# Substitutions in a nanobody directed at the anti-sigma B factor antagonist

The target was the bacterial anti-sigma B factor antagonist: MGTQNRLAITEDLTIYHAMEQKERLVAALEMADGLELDLSQVGEIDTAGLQLLILVKREAARRDKALSIVAHSPAVRQTLDFCNLAAFFGDPVVITAHEQR

The starting nanobody, numbered sequentially along its chain, was: EVQLVESGGGLVQPGRSLTLSCAASGFTSSDYIMGWYRQAPGKQRELVAAIVGGITIYADSVKGRFTISRDNAKNSIYLQMNSLRPEDTALYYCALKIVRGGGSGGGGNLYWGQGTQVTVSS

Predicted structure:
Amino acid sequence: MGTQNRLAITEDLTIYHAMEQKERLVAALEMADGLELDLSQVGEIDTAGLQLLILVKREAARRDKALSIVAHSPAVRQTLDFCNLAAFFGDPVVITAHEQR
Amino acid sequence: EVQLVESGGGLVQPGRSLTLSCAASGFTSSDYIMGWYRQAPGKQRELVAAIVGGITIYADSVKGRFTISRDNAKNSIYLQMNSLRPEDTALYYCALKIVRGGGSGGGGNLYWGQGTQVTVSS
Repeated sequence: MGTQNRLAITEDLTIYHAMEQKERLVAALEMADGLELDLSQVGEIDTAGLQLLILVKREAARRDKALSIVAHSPAVRQTLDFCNLAAFFGDPVVITAHEQR
Repeated sequence: EVQLVESGGGLVQPGRSLTLSCAASGFTSSDYIMGWYRQAPGKQRELVAAIVGGITIYADSVKGRFTISRDNAKNSIYLQMNSLRPEDTALYYCALKIVRGGGSGGGGNLYWGQGTQVTVSS
């Protein structure tokens, strides 16, 4: 079935939520050909949260499924930028037009 | 006060290898990301490699040639640079970002070393 799931995460991406968030992400990925994540409401992210995102993206790739982040909070954006992961997650929508180069 | 001390830079011929080291101290958080950045004259600083927990991330231009590793006991990271090319010439910086969990905020948690020069030239 050629479908995309869209999932909004509204809780912090931290070790305190990682088990529940992993279960939701894996289930959403299994049910469709791709997953679109809305992380605009995520107030904080720690290294456990970042590792979870990276591992789920790599797992999606192993299964030939798409995973992208379609919106970011400032906290998520700053952390992804430090690791240069914006392109890895296919980040098109929250980047403003004045960042041309 | 956070301190990052890089070492291992130098002048080498194309095709040779170098190993960079960075030792980090002066912080108490166990939840941090470390990486290597580089900046050539007149260019923007760019990520070379980062390590997140046990996950490694590399710039496309260095994949297969460079390897980042970490010694958790020493709060140190290393960059093994093989098959060096003239375009790898840059000032290499160690960087550390302390991330916050459990509701503590902190946007100014990014720290840089002074850098170590790598020059690849015949």

Every structure and every effect on binding reported here came from computation rather than experiment.

## I55Y

Per the model, I55Y in CDR2 probably left recognition of the target intact. The original isoleucine lay against the helical target residues Q51, I54 and L55, and tyrosine kept these contacts while extending to R58. The patch apparently accepted either an aliphatic or an aromatic side chain, with no reward for the longer reach. The starting design remained the incumbent, the best design so far and the basis of the next step.

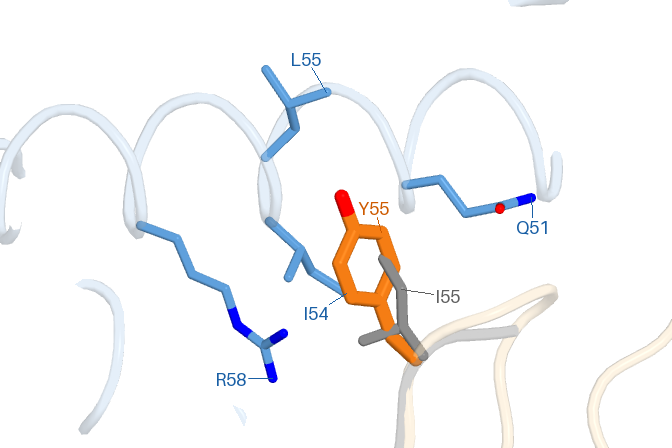
I55Y beside target Q51, I54, L55 and R58, with the old side chain in gray, the new one in orange and target residues in blue. These views use one predicted model apiece and draw its polar contacts as dashes; a bond that most other predictions lack is treated as absent in the text.

## S104G

S104G in CDR3 was evaluated for its effect on binding, and the prediction was neutral. Neither serine nor glycine kept up any contact with the target, so removing the side chain presumably cost the interface nothing. The incumbent was retained.

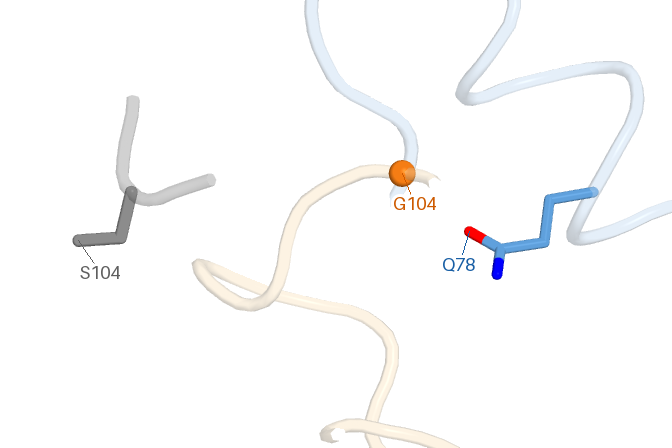
S104G near target Q78, with the old binder superimposed on the new pose.

## G53A

The G53A variant was predicted to bind about as well as the incumbent. Glycine at this CDR2 position only grazed target Q51, whereas alanine rested against it and formed a backbone hydrogen bond to it. These additions brought no evident advantage, and the substitution was not kept.

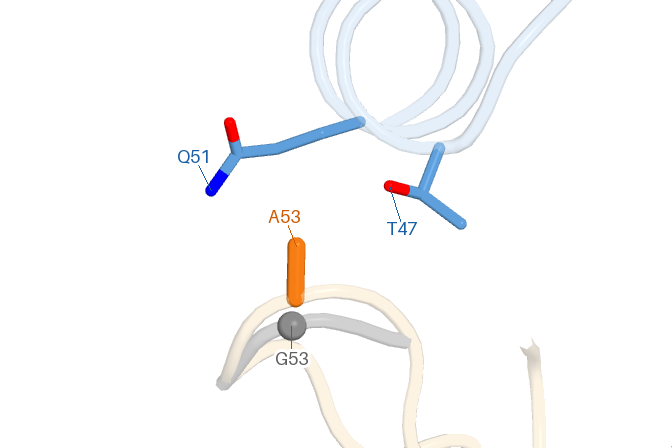
G53A with target T47 and Q51.

## G53R

According to the model, G53R probably preserved recognition without improving it. Where glycine had scarcely met target Q51, arginine lay along T47, A48 and Q51 and hydrogen-bonded to Q51 through both backbone and side chain. The cost of ordering and desolvating a long, charged side chain may have offset these interactions, although the alanine result suggested more simply that added contact here was worth little. Glycine stayed.

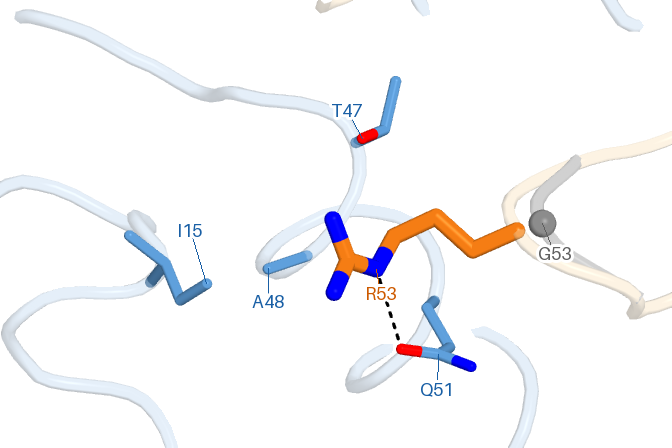
G53R with target I15, T47, A48 and Q51.

## A95F

A95F in CDR3 was assessed for its effect on binding, and the computed verdict was unfavorable. The small alanine had sat against target F82, a helical residue also contacted by binder I33, Y37, K97 and L110. With phenylalanine, the nanobody could not be placed reliably on the target. A plausible inference was that the crowded surroundings of F82 left no room for a ring at this position. The incumbent stood.

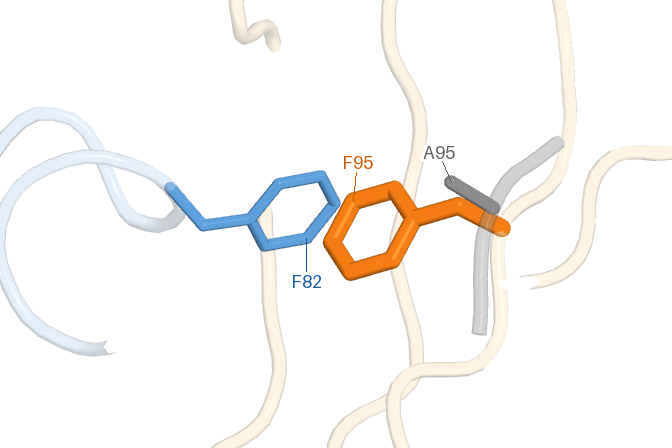
A95F with target F82.

## K97F

The K97F variant was predicted to bind the target better. Lysine at this CDR3 position had contacted target T79 and F82; phenylalanine retained both and also reached Q78 on the same helix. Elsewhere, binder V52 gained contact with target Q51.

An aromatic ring probably complemented F82 and the methyl group of T79 better than a flexible lysine did, and it avoided holding a charge beside a largely nonpolar surface. The contrast with A95F suggested that the value of a ring near F82 depended on where it was attached. The K97F variant became the incumbent.

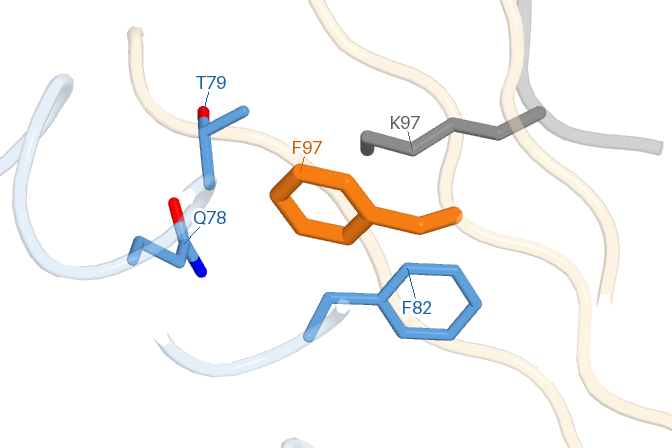
K97F with target Q78, T79 and F82.

## V52T

Per the model, V52T in CDR2 probably impaired recognition of the target. Valine had packed against target L50 and Q51, and threonine exchanged that packing for a hydrogen bond to Q51. Because the two side chains are similar in shape, polarity was the likely cause: a hydroxyl is a poor partner for leucine, and its new bond may not have repaid the loss of water around it. Valine was retained.

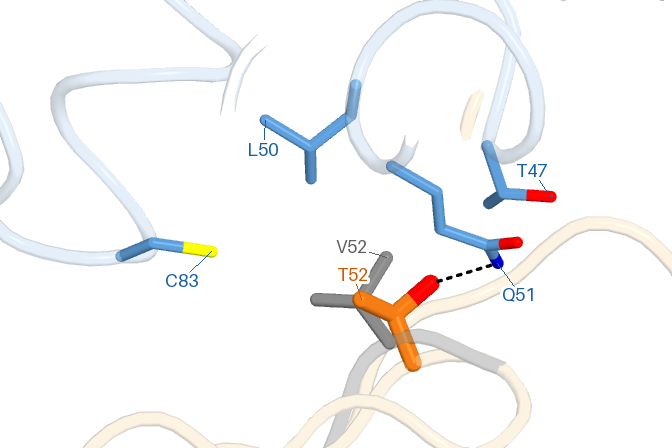
V52T with target T47, L50, Q51 and C83.

## M34I

When M34I in CDR1 was evaluated, the predicted effect on binding was strongly unfavorable. Methionine had made only marginal contact with target F82, and isoleucine had no persistent target contact. Binder V52 and I57 both gained contact with target I54, while I57 lost target C83.

The direct contacts did not explain so large a loss. This position usually faces the nanobody core, so a β-branched replacement may have disturbed the support for neighboring interface residues. The substitution was discarded.

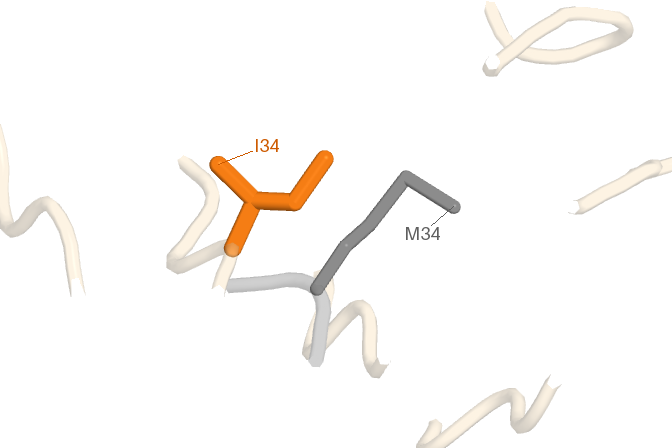
M34I, with no target residue near enough to be drawn.

## I33W

The I33W variant was predicted to bind far worse than the incumbent. In CDR1, isoleucine had bridged target T47, F82 and C83, linking separate helical segments of the site. Tryptophan yielded no dependable model of the complex, which suggested that its rigid indole was too large for the space between them. Isoleucine was kept.

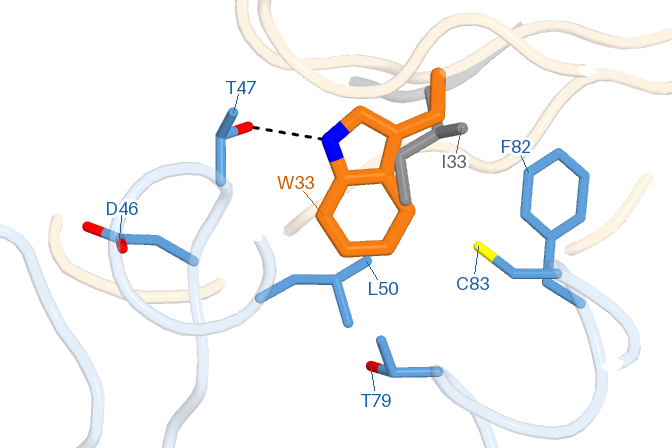
I33W with target D46, T47, L50, T79, F82 and C83.

## G107L

In the model, G107L in CDR3 probably enhanced recognition of the target. Glycine had merely brushed target Q78, whereas leucine covered P74, A75 and Q78. Binder R100 also came to rest against target E44, although the backbone hydrogen bond from binder T56 to target R58 was lost.

Proline and alanine offer a nonpolar surface that glycine has no side chain to cover, and burying it was the likeliest source of the gain. G107L joined K97F in the incumbent.

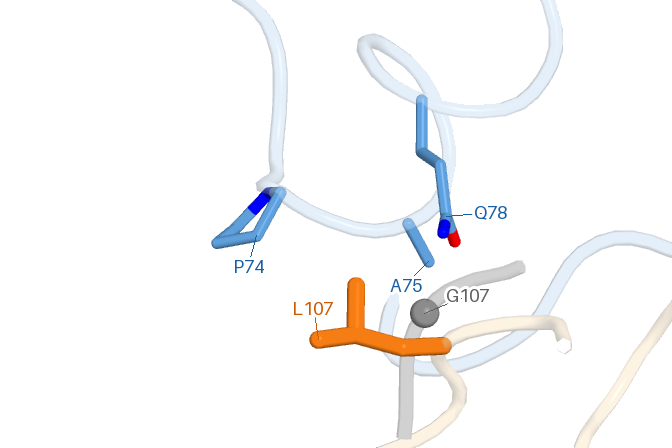
G107L with target P74, A75 and Q78.

## G108S

G108S, at the next CDR3 position, was examined for its effect on binding, and the prediction was strongly unfavorable. The glycine backbone had hydrogen-bonded to target Q78, but serine held no lasting contact. Binder L107 lost target P74, and binder R100 lost both its packing against E44 and its salt bridge with D46. The bond from binder T56 to target R58 returned, evidently without compensating.

Losses spread along the loop suggested a change in its conformation, perhaps because glycine permitted a backbone geometry that serine disfavors. The incumbent was unchanged.

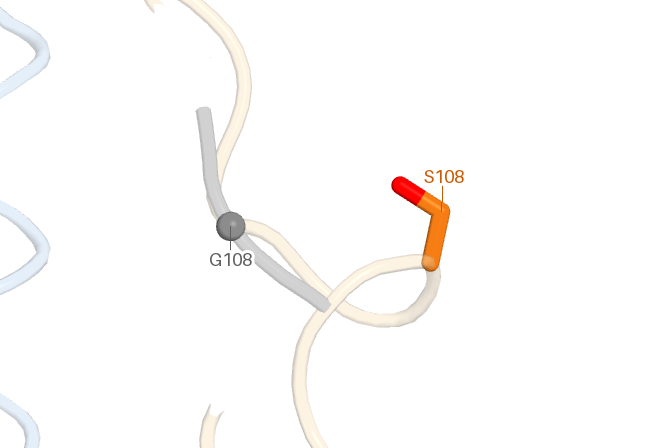
G108S, with the old binder overlaid on the new pose and no target residue close enough to be shown.

## V99T

The V99T variant was computed to bind the target better. Valine in CDR3 had contacted target D46 and T47, while threonine contacted only D46. Binder D31 gained packing against D46, and binder R100 lost a salt bridge with target E44.

These contacts did not readily account for the improvement. A hydroxyl may have suited the acidic loop residue D46 better than a methyl group, although no hydrogen bond was seen. That reading would also fit the opposite result of the same exchange at binder position 52, beside a leucine. V99T was carried forward with K97F+G107L.

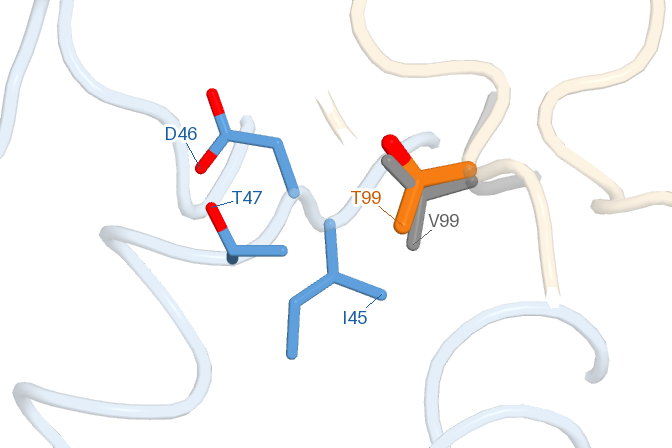
V99T with target I45, D46 and T47.

## I33Y

Per the model, I33Y probably impaired recognition severely. Tyrosine preserved the contacts of the CDR1 isoleucine with target T47, F82 and C83 and added L50 and T79. Touching more of the target evidently did not amount to fitting it better. Together with I33W, this step suggested that bulky aromatic side chains strained a space suited to a compact aliphatic one. The incumbent kept I33.

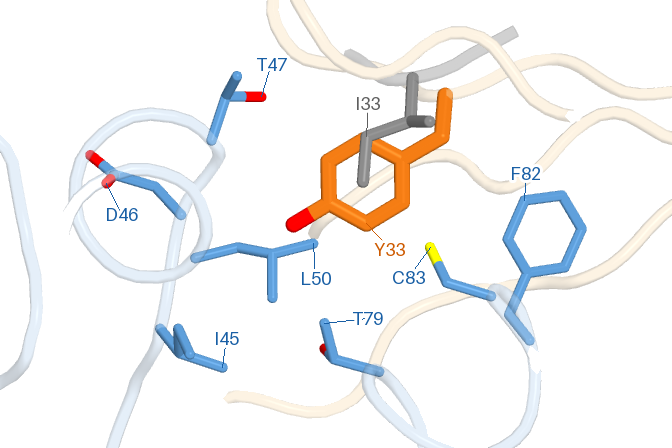
I33Y with target I45, D46, T47, L50, T79, F82 and C83.

## G103K

G103K in CDR3 was evaluated for its effect on binding, and the computed call was neutral. Glycine had no stable contact with the target, and lysine only skimmed E44 in a target loop. Although the charges were complementary, such a glancing encounter probably contributed little in competition with water. The substitution was not adopted.

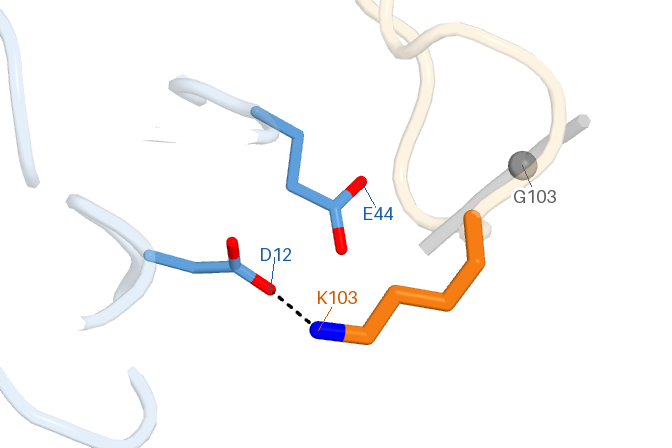
G103K near target D12 and E44, with the old binder superimposed on the new pose.

## I57L

The I57L variant was expected to bind about as well as the incumbent. Like isoleucine, leucine at this CDR2 position lay against target C83 and L85, and it also reached I54. Binder G54 gained a backbone hydrogen bond to target Q51. This hydrophobic patch seemed indifferent to which isomer covered it, and isoleucine remained.

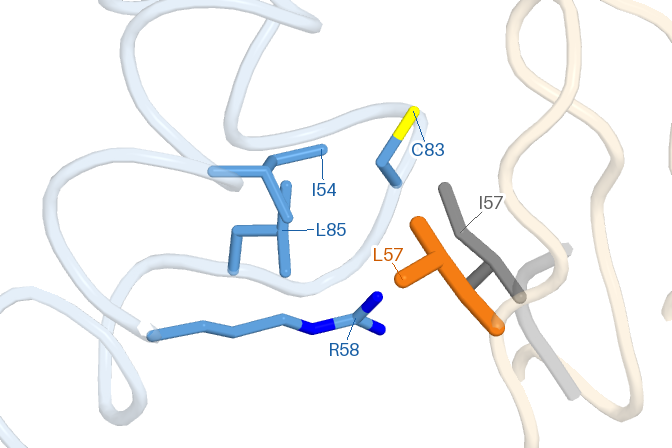
I57L with target I54, R58, C83 and L85.

## G54H

According to the model, G54H in CDR2 probably left recognition intact. Histidine, like glycine, made only slight contact with target Q51. The imidazole apparently found neither a partner nor an obstacle, and the incumbent was retained.

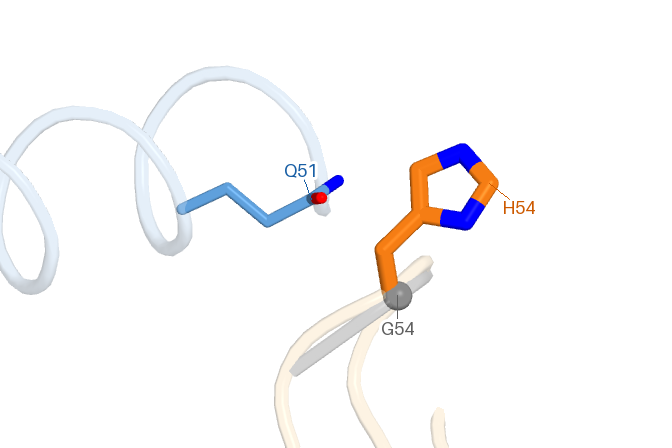
G54H with target Q51.

## G105S

G105S in CDR3 was assessed, and its predicted effect on binding was neutral. Both residues only grazed target G43. Binder R100 regained its salt bridge with target E44 without evident benefit, which, alongside V99T, suggested that this pairing mattered little. The substitution was not carried forward.

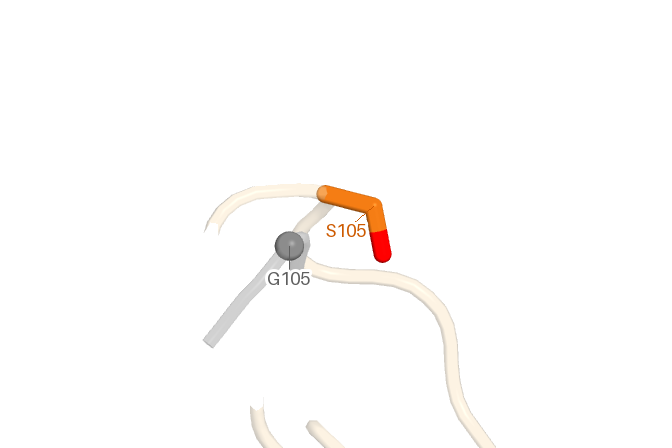
G105S, with no target residue within drawing distance.

## K97F+V99T+G107L

The best design overall combined three CDR3 substitutions, K97F+V99T+G107L. It was predicted to bind far better than the starting nanobody, and its interface was modelled with confidence.

Its sequence was: EVQLVESGGGLVQPGRSLTLSCAASGFTSSDYIMGWYRQAPGKQRELVAAIVGGITIYADSVKGRFTISRDNAKNSIYLQMNSLRPEDTALYYCALFITRGGGSGGLGNLYWGQGTQVTVSS

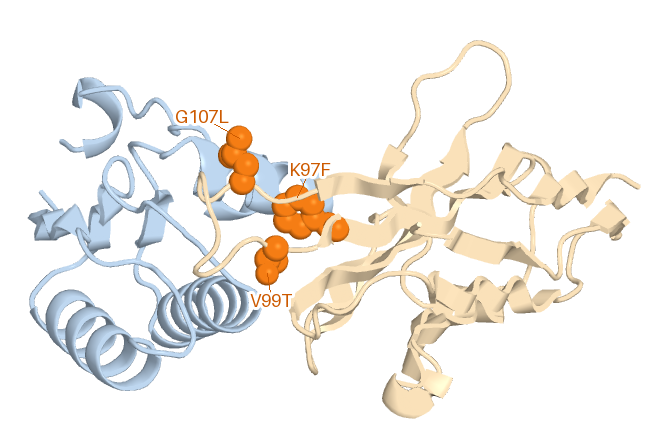
The whole final complex, with the target in pale blue, the binder in pale orange and the side chains that differ from the start as orange spheres.

The predictions favored close, nonpolar coverage of the helical surface around target F82. Binder I33, Y37, A95, F97 and L110 surrounded that residue, with framework Y37 also hydrogen-bonding to its backbone. Size appeared to matter at each position varied: a compact aliphatic side chain was preferred at 33, a small one at 95 and an aromatic one at 97. Leucine at 107 extended the coverage to target P74 and A75, while glycine at 108 let the backbone bond to Q78.

In CDR2, the predictions favored nonpolar valine at 52 against target L50, and accepted isoleucine or tyrosine at 55 and isoleucine or leucine at 57. Beside the acidic target residue D46, they preferred threonine to valine at 99. Binder D31 hydrogen-bonded to target T47, and framework L47 contacted target C83 and N84, but like Y37 and L110 these were never varied, so their preferences remained unknown.

The changes to avoid, by these predictions, were aromatic bulk at binder positions 33 and 95, a hydroxyl at 52, isoleucine in place of M34 and serine in place of G108. The substitutions tried at 53, 54 and 103–105 offered no advantage, even where they added contacts.